# Design review: a minibinder for a Nocardiopsis PadR regulator

The starting design is a 64-residue minibinder that rests its second and third helices against a DNA-binding PadR family transcriptional regulator from Nocardiopsis. All structures and binding effects described here are computed, and none has been measured.

Target sequence: METRRSRVLDLAVLGHLAEAPMHGYELRKRLDRELGLLRAFSYGSLYPRLRAMRCGGLVEADGDPSAAAGRRSRIVYRLTDDGRAALLRLLSDSAPAESDDECFGVHFTLFGRTRYEVRMRILAGRRHRLAQRLDALQEALGRLGGRDDPYTYELHRHRAEALRREIGWLDGLIERERRCAERDGAAGPPR

Starting design: MIKMSDYMSKEEQELLIEFLLEKGILTEQDLKETEEHGVTDEVLYDLLVYFEDEFKEYRERKRR

Co-folded model of the target and the binder:
């Protein structure tokens, strides 16, 4: 019921429209190119969300006044001020990306359109959540001791190793972001 | 409230879908959507307007 699927698509749609107004085909193509490896997108999932965003005042649709005679105006979608505010609220709420792998993936692929502060919050927050999971798993391993349930023990150990690798990857990303921001910005992070 | 029957025959709608599939504009995933969220008239109209010139050329080639 709660629409993690809808949130991911909404964030992607609003993010792309924040860069430029575009037609639904153009938007679908960008979603496929940037997010298609993470999940399949379709017109059937995209257009209901566009319609809901229009009804909610987040997106408006304008006809193309330059349409040739005998052709209809093609529809161009653009964010309203409320849409920009909604995007900022969604991006500022890093909690879903911190604990949800799909949401993290979508946010991460949108880092090129995401402010530095938000990128760092997402990376650091996810690192923190994974560290909490690792701590819990290590505590469970301590209780098991490997004696009475060797397969559960081995599985937990394997999962702990995977978490450590992911945390190391996040640490590397965080450091790289910090160094890039220092280089770009003797003046601070971009807006 | 867009109805494709206001703009073209069902036969022409099928030709439009064929064109869109051949160009890769629609995918098999789009056709497998549920009845409520598949390729609706709104989607077809929007794509027709965007690709009107290309579809006209395609239609001419198919007519021979």
């Amino acid at each position: 019921m709660e629409t993690r699927r809808s949130r991911v698509l909404d964030l992607a749609v609003l993010g792309h429209l924040a860069e430029a107004p575009m037609h639904g085909y153009e938007l679908r193509k960008r979603l496929d190119r940037e997010l298609g490896l993470l999940r399949a997108f379709s017109y059937g999932s995209l257009y209901p969300r566009l319609r809901a965003m229009r009804c909610g005042g987040l997106v408006e649709a304008d006809g193309d006044p330059s349409a040739a005679a005998g052709r209809r105006s093609r529809i161009v979608y653009r964010l309203t001020d409320d849409g920009r505010a909604a995007l900022l609220r969604l991006l500022s709420d890093s909690a879903p990306a911190e604990s949800d792998d799909e949401c993290f993936g979508v946010h991460f692929t949108l880092f090129g359109r995401t402010r530095y502060e938000v990128r760092m919050r997402i990376l650091a927050g996810r690192r923190h959540r994974l560290a909490q999971r690792l701590d819990a798993l290590q505590e469970a391993l301590g209780r098991l001791g490997g004696r009475d349930d060797p397969y559960t023990y081995e599985l937990h150990r394997h999962r702990a190793e995977a978490l450590r690798r992911e945390i190391g990857w996040l640490d590397g990303l965080i450091e790289r972001e910090r160094r890039c921001a220092e280089r770009d910005g003797a003046a601070g992070p971009p807006r | 409230m867009i109805k494709m029957s206001d703009y073209m025959s069902k036969e022409e709608q099928e030709l439009l879908i064929e064109f869109l599939l051949e160009k890769g504009i629609l995918t098999e995933q789009d056709l497998k959507e549920t009845e409520e969220h598949g390729v609706t008239d709104e989607v077809l109209y929007d794509l027709l307007v965007y690709f009107e010139d290309e579809f006209k050329e395609y239609r001419e080639r198919k007519r021979r």

Helix 3 supplies most of the interface. Its Val43, Leu47, Tyr50 and Phe51 cover a surface formed largely by target Tyr25, Tyr43 and Tyr47. Binder Asp46 hydrogen-bonds to target His23 and Tyr47, while binder Val49 lies against the target loop running from Arg72 to Arg74. On helix 2, binder Asp30 pairs with target Arg28. Each mutant is built on and compared with the template, meaning the best design so far.

## 1. G38S+V43M

The G38S+V43M mutant is predicted to engage the target less strongly than the template. Binder Ser38 gains a backbone hydrogen bond with target Gly44, and Met43 touches target Tyr43 and Tyr47 as valine does. Elsewhere, hydrogen bonds to target His23, Glu26 and Tyr43 disappear. The longer methionine may shift the helix, but the effects of the two mutations cannot be separated.

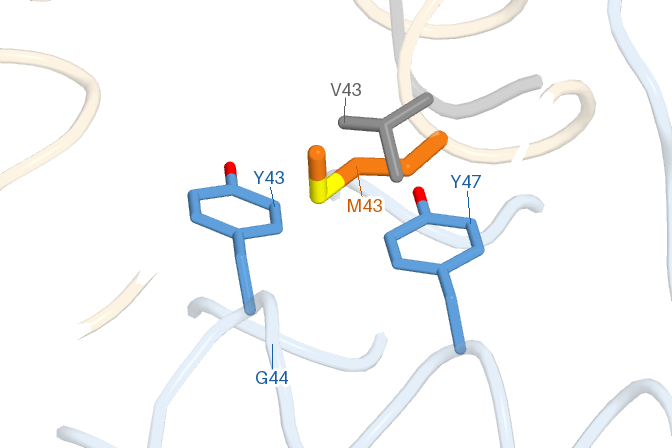
V43M beside target Tyr43, Gly44 and Tyr47, with the old side chain gray, the new one orange and target residues blue. Each close-up shows one of several predicted models, with close polar atoms joined by dashes; the text counts only contacts that most of the models share.

## 2. D30K

The binder with D30K falls far short of the template in the prediction. Binder Asp30 forms a salt bridge with target Arg28 and a hydrogen bond to the backbone of target Tyr43. With lysine, the binder cannot be placed reliably, plausibly because a positive charge now faces the arginine.

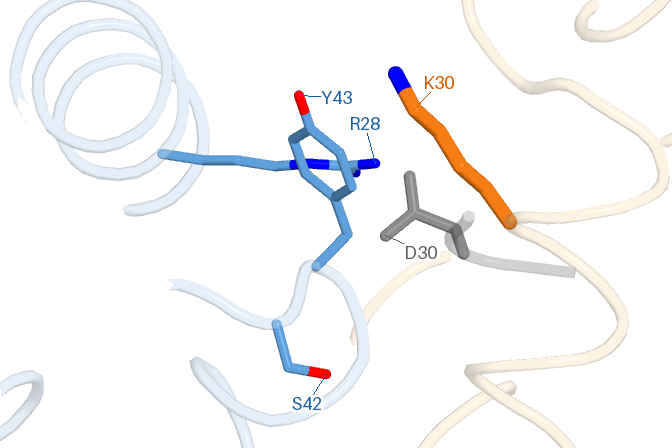
D30K with target Arg28, Ser42 and Tyr43.

## 3. H37N+D46Y

The H37N+D46Y mutant is expected to bind far less avidly than the template. It replaces binder His37, which rests on target Gly44, and binder Asp46, which bonds to target His23 and Tyr47. No dependable binding geometry emerges. Tyrosine may be too bulky for the aspartate's site, although H37N could also contribute.

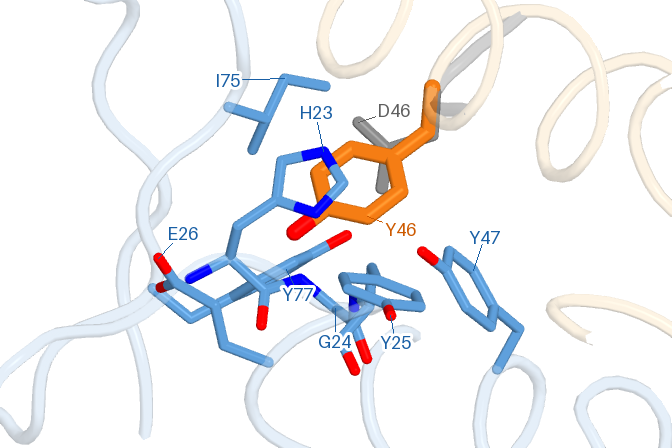
D46Y laid onto the template's pose, near target His23, Tyr25, Tyr47 and Tyr77.

## 4. D30V

When D30V is applied, modelled binding weakens. Valine still lies against target Tyr43, but it can neither pair with target Arg28 nor accept the backbone hydrogen bond. New contacts with target Pro48 and Arg51 apparently fail to compensate, suggesting that aspartate offers this template more than surface coverage.

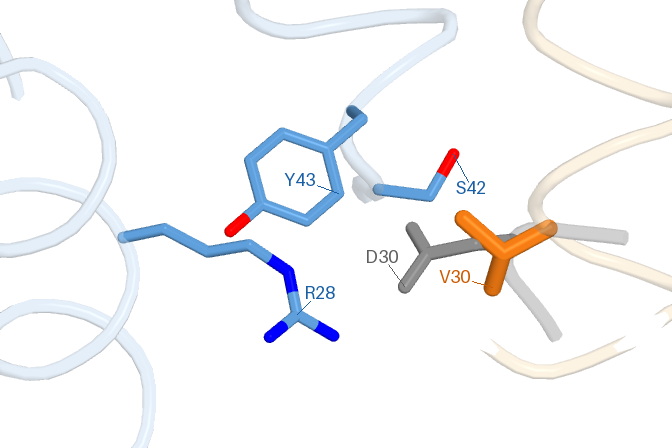
D30V beside target Arg28, Ser42 and Tyr43.

## 5. V43Y

What V43Y does is reduce predicted binding. Binder Val43 touches both Tyr43 and Tyr47 of the target, whereas the new ring reaches only Tyr47. Binder Ile25 and Leu26 also lose their hold on target Tyr43. A large aromatic side chain probably pushes apart surfaces that valine allows to meet.

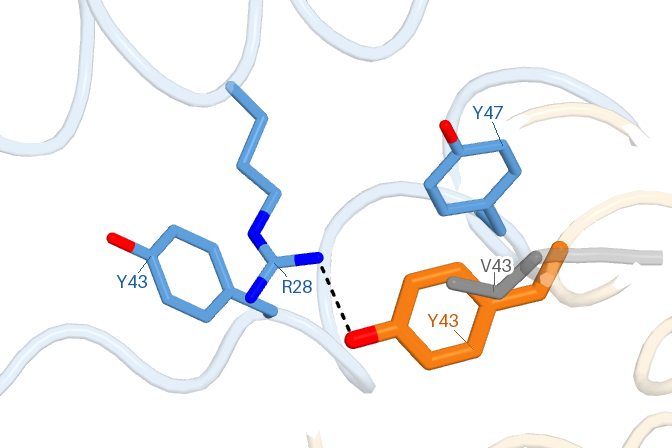
V43Y with target Arg28, Tyr43 and Tyr47.

## 6. D30Y+D46I

The D30Y+D46I mutant is computed to engage the target far less strongly than the template. Both binder aspartates lose their carboxylates, removing polar partners for target Arg28 and Tyr47, and the complex has no trustworthy arrangement. Either loss could be responsible, or both.

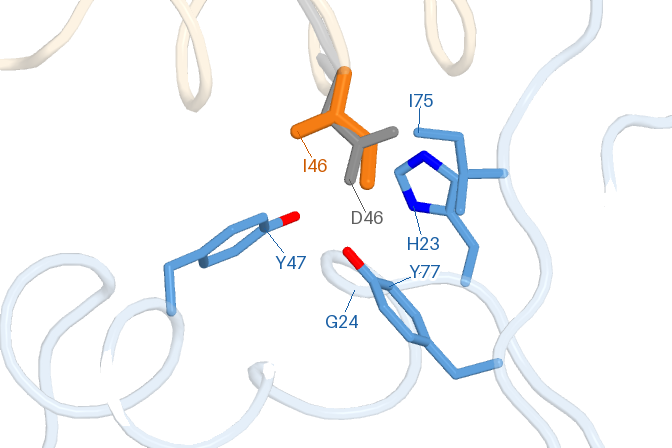
D46I laid onto the template's pose, near target His23, Tyr47, Ile75 and Tyr77.

## 7. L47P

The binder with L47P is predicted to underperform the template. Binder Leu47 sits against target Tyr25 and Tyr43, which proline only grazes. Proline also lacks the amide hydrogen that a helix needs, and a distorted helix 3 could explain why nearby Asp46 and Tyr50 lose hydrogen bonds to target His23 and Glu26.

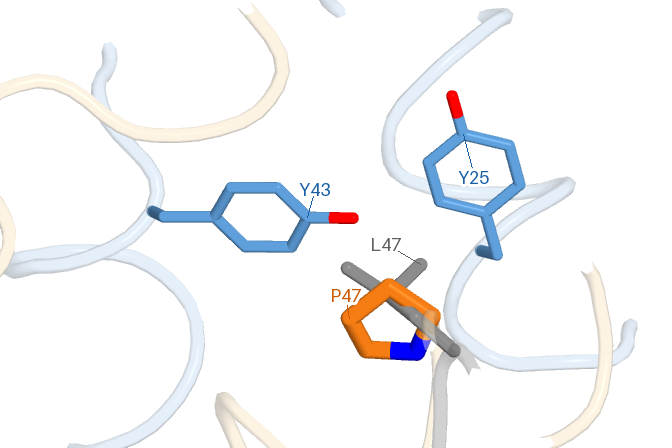
L47P beside target Tyr25 and Tyr43.

## 8. D30P

The D30P mutant is expected to bind far less avidly than the template. The aspartate's interactions with target Arg28 and Tyr43 give way to a glancing contact with target Ser42. The penalty exceeds that of valine, perhaps because proline also gives up the Tyr43 packing and strains helix 2.

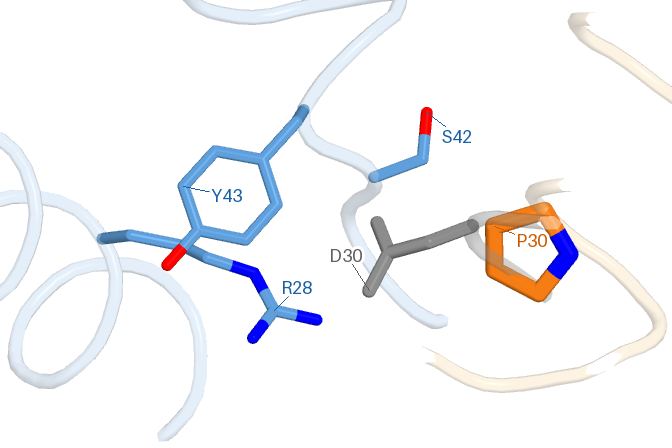
D30P near target Arg28, Ser42 and Tyr43.

## 9. D30I

With D30I applied, binding is predicted to weaken. Like valine, isoleucine keeps contact with target Tyr43 while losing the salt bridge and hydrogen bond. Binder Leu47 also comes away from that tyrosine. A branched hydrophobic residue seems to replace only part of what aspartate provides, and the starting design remains the template.

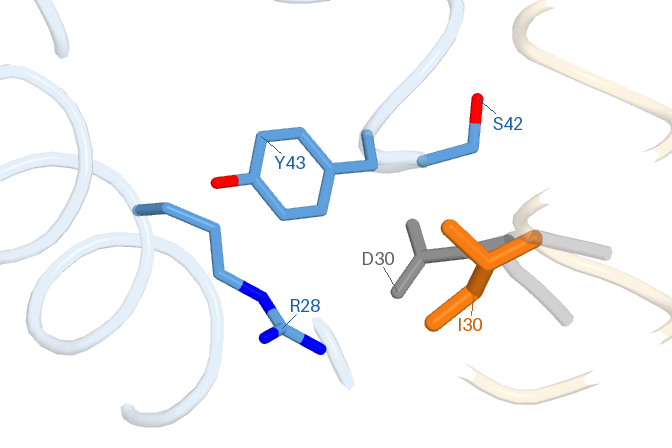
D30I with target Arg28, Ser42 and Tyr43.

## 10. V49E

The effect of V49E is to boost predicted binding, and this mutant becomes the template. Binder Val49 touches target Arg72, Ser73 and Arg74, while glutamate keeps only Ser73. An acid may suit this positively charged loop, although no salt bridge appears there.

The interface also shifts. Binder Thr34, Gly38 and Val39 gain contacts with target Tyr43, Arg51 and Tyr47 respectively, and binder Asp30 releases target Arg28 and Tyr43. The gain may owe something to this reseating.

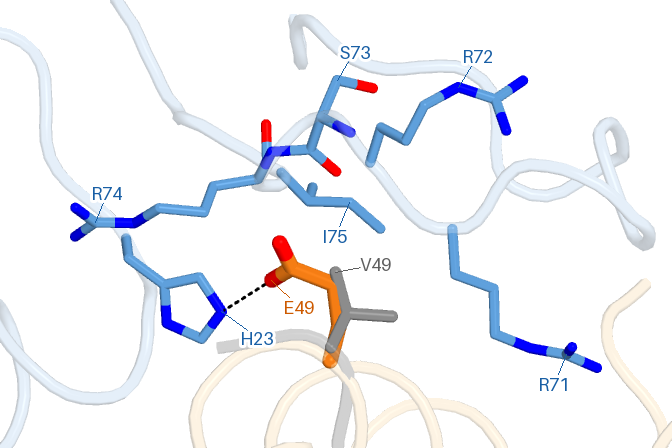
V49E beside target His23, Arg72, Ser73 and Arg74.

## 11. Y7L

The Y7L mutant is modelled as engaging the target less strongly than the new template. Binder Tyr7 only brushes target Pro65 and Arg71, and leucine makes no lasting contact. Such a small change does not explain the result well. The salt bridge from binder Asp30 to target Arg28 returns without offsetting the loss.

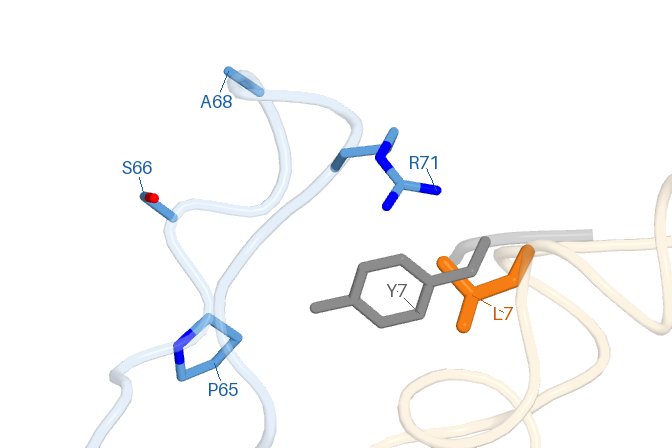
Y7L near target Pro65, Ser66 and Arg71.

## 12. I2V+L47I

The binder with I2V+L47I trails the template in computed binding. Binder Val2 finds target Pro65, where isoleucine has no stable partner. Binder Ile47 keeps target Tyr43 but loses Tyr25. Branching closer to the backbone may stop it spanning both rings as leucine does, though neither mutation is tested alone.

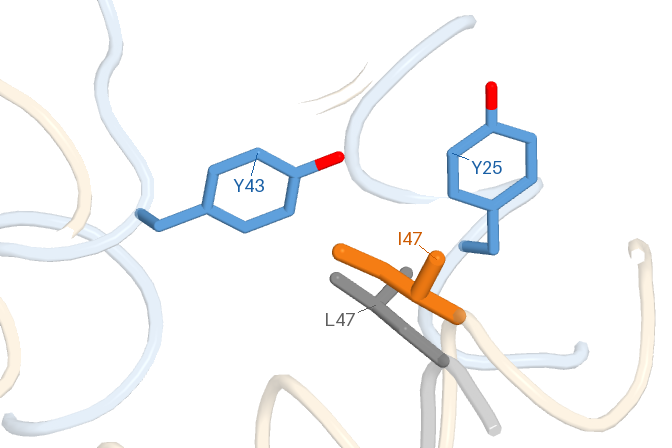
L47I with target Tyr25 and Tyr43.

## 13. D46E

The D46E mutant is expected to bind less avidly than the template. Glutamate preserves the hydrogen bonds to target His23, Tyr47 and Tyr77, but its packing moves from His23 toward Ile75 and Tyr77. Binder Thr34, His37 and Gly38 lose contacts farther along the interface. With charge unchanged, the extra length probably displaces the binder.

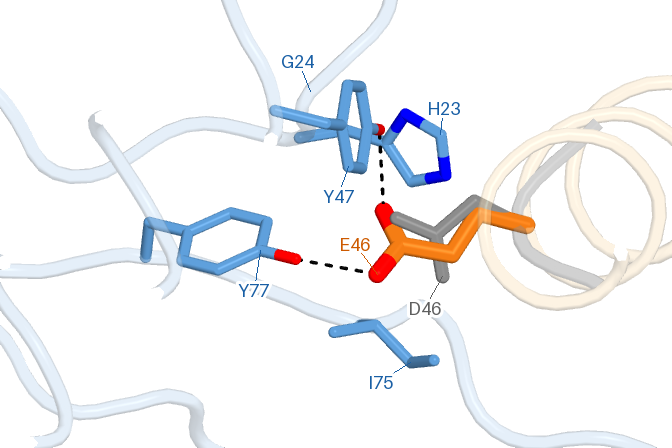
D46E among target His23, Tyr47, Ile75 and Tyr77.

## 14. I2M+F51L

When I2M+F51L is applied, the predicted interaction weakens. Binder position 2 has no consistent contact before or after, while Leu51 loses the contact that phenylalanine makes with target Tyr25. Binder Ile25 leaves that ring too. Lost aromatic packing is the likelier cause, but the pairing leaves this unproven.

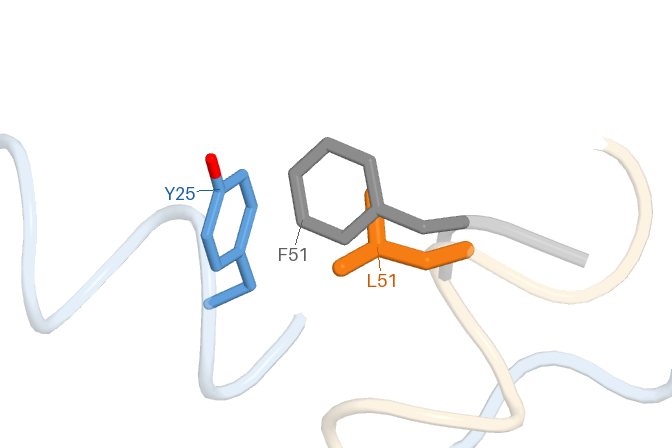
F51L beside target Tyr25.

## 15. L48W+E52D

What L48W+E52D does is strengthen predicted binding, and both mutations join V49E in the template. Beforehand, binder Leu48 has no regular partner and Glu52 merely skims target Arg71. Now Trp48 and Asp52 both lie against target Arg72, with Asp52 forming a salt bridge, and binder Glu49 pairs with target Arg74. An aromatic surface and a carboxylate are complementary partners for arginine, which may explain the gain, though their separate shares are unknown.

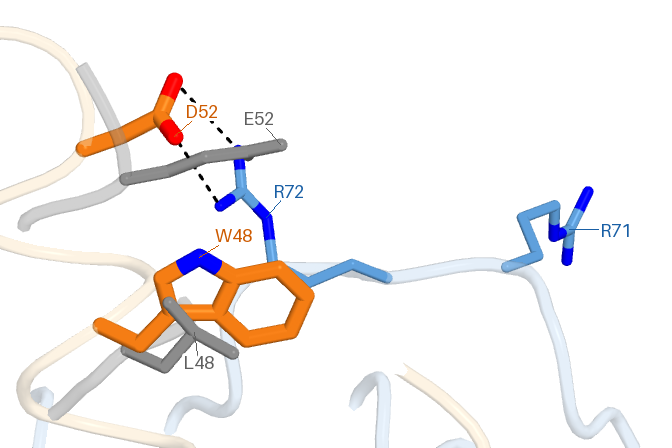
L48W+E52D with target Arg71 and Arg72.

## 16. D46K

The D46K mutant is predicted to engage the target far less strongly than the template. Binder Asp46 fits against target His23 and Tyr47 and bonds to both, whereas lysine leaves the binder's placement uncertain. Greater length and reversed charge probably both conflict with a site where even glutamate is disfavored.

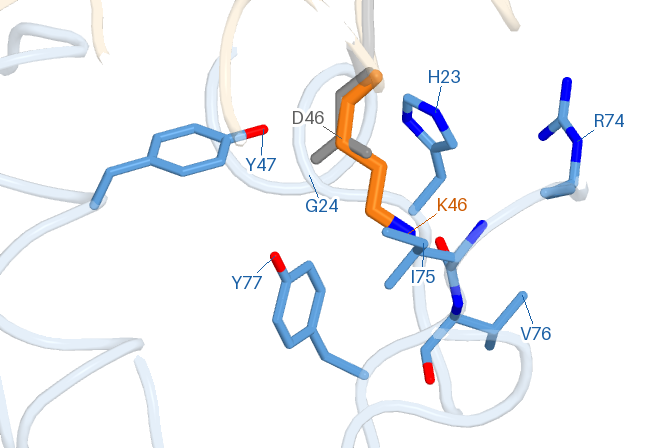
D46K laid onto the template's pose, near target His23, Tyr47, Arg74 and Tyr77.

## 17. I25V+D52E

The binder with I25V+D52E is computed to underperform the template by a wide margin. Binder Val25 meets target Tyr25 more fully than isoleucine does, and Glu52 retains the packing and salt bridge with target Arg72, so local contacts do not explain the drop. Binder Thr34, His37 and Gly38 lose contacts with target Tyr43, Pro48 and Arg51, as with D46E. This suggests an unfavorable shift that either mutation could cause.

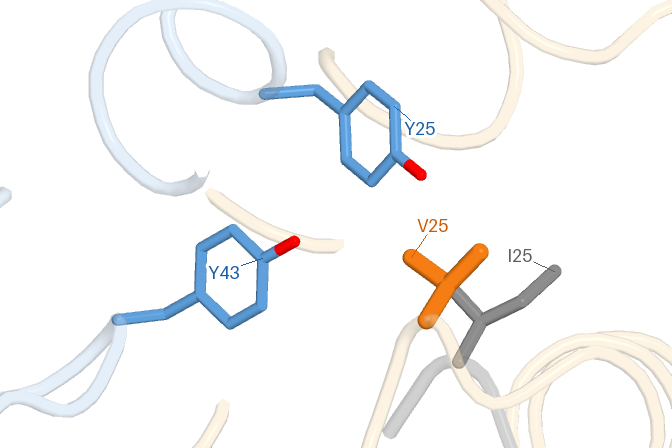
I25V near target Tyr25 and Tyr43.

## The final design and what the target favors

The best design is V49E+L48W+E52D, from mutant 15. It is predicted to bind far better than the starting design, and its interface is modelled with confidence.

Final sequence: MIKMSDYMSKEEQELLIEFLLEKGILTEQDLKETEEHGVTDEVLYDLWEYFDDEFKEYRERKRR

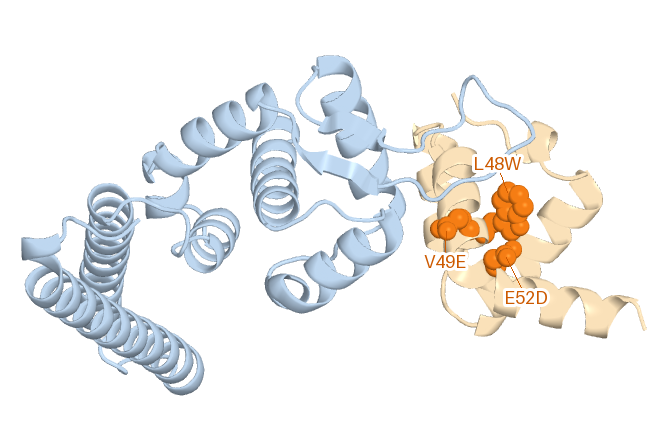
The final complex, with the target pale blue, the binder pale orange and the side chains of L48W, V49E and E52D as orange spheres.

The predictions favor a binder whose helix 3 covers the target's tyrosines with well-fitted hydrophobic side chains. These are compact Val43 against target Tyr43 and Tyr47, Leu47 across target Tyr25 and Tyr43, and aromatic Tyr50 and Phe51 on target Tyr25, although Tyr50 is never varied. Among them, binder position 46 is best served by a short acid, aspartate, facing target His23 and Tyr47. At the target's arginine-rich loop, the favored combination is binder Glu49 toward Arg74, with Trp48 and Asp52 around Arg72.

On helix 2, binder Asp30 beats every replacement tried in the starting design, though its salt bridge is absent from the final one. The contacts made by binder Thr34, His37 and Gly38 also appear worth preserving. The predictions argue against proline at binder positions 30 and 47, lysine at 30 and 46, extra bulk at 43 and 46, and leucine in place of Tyr7. Even conservative swaps can lower predicted binding, so side-chain length and shape deserve as much attention as charge.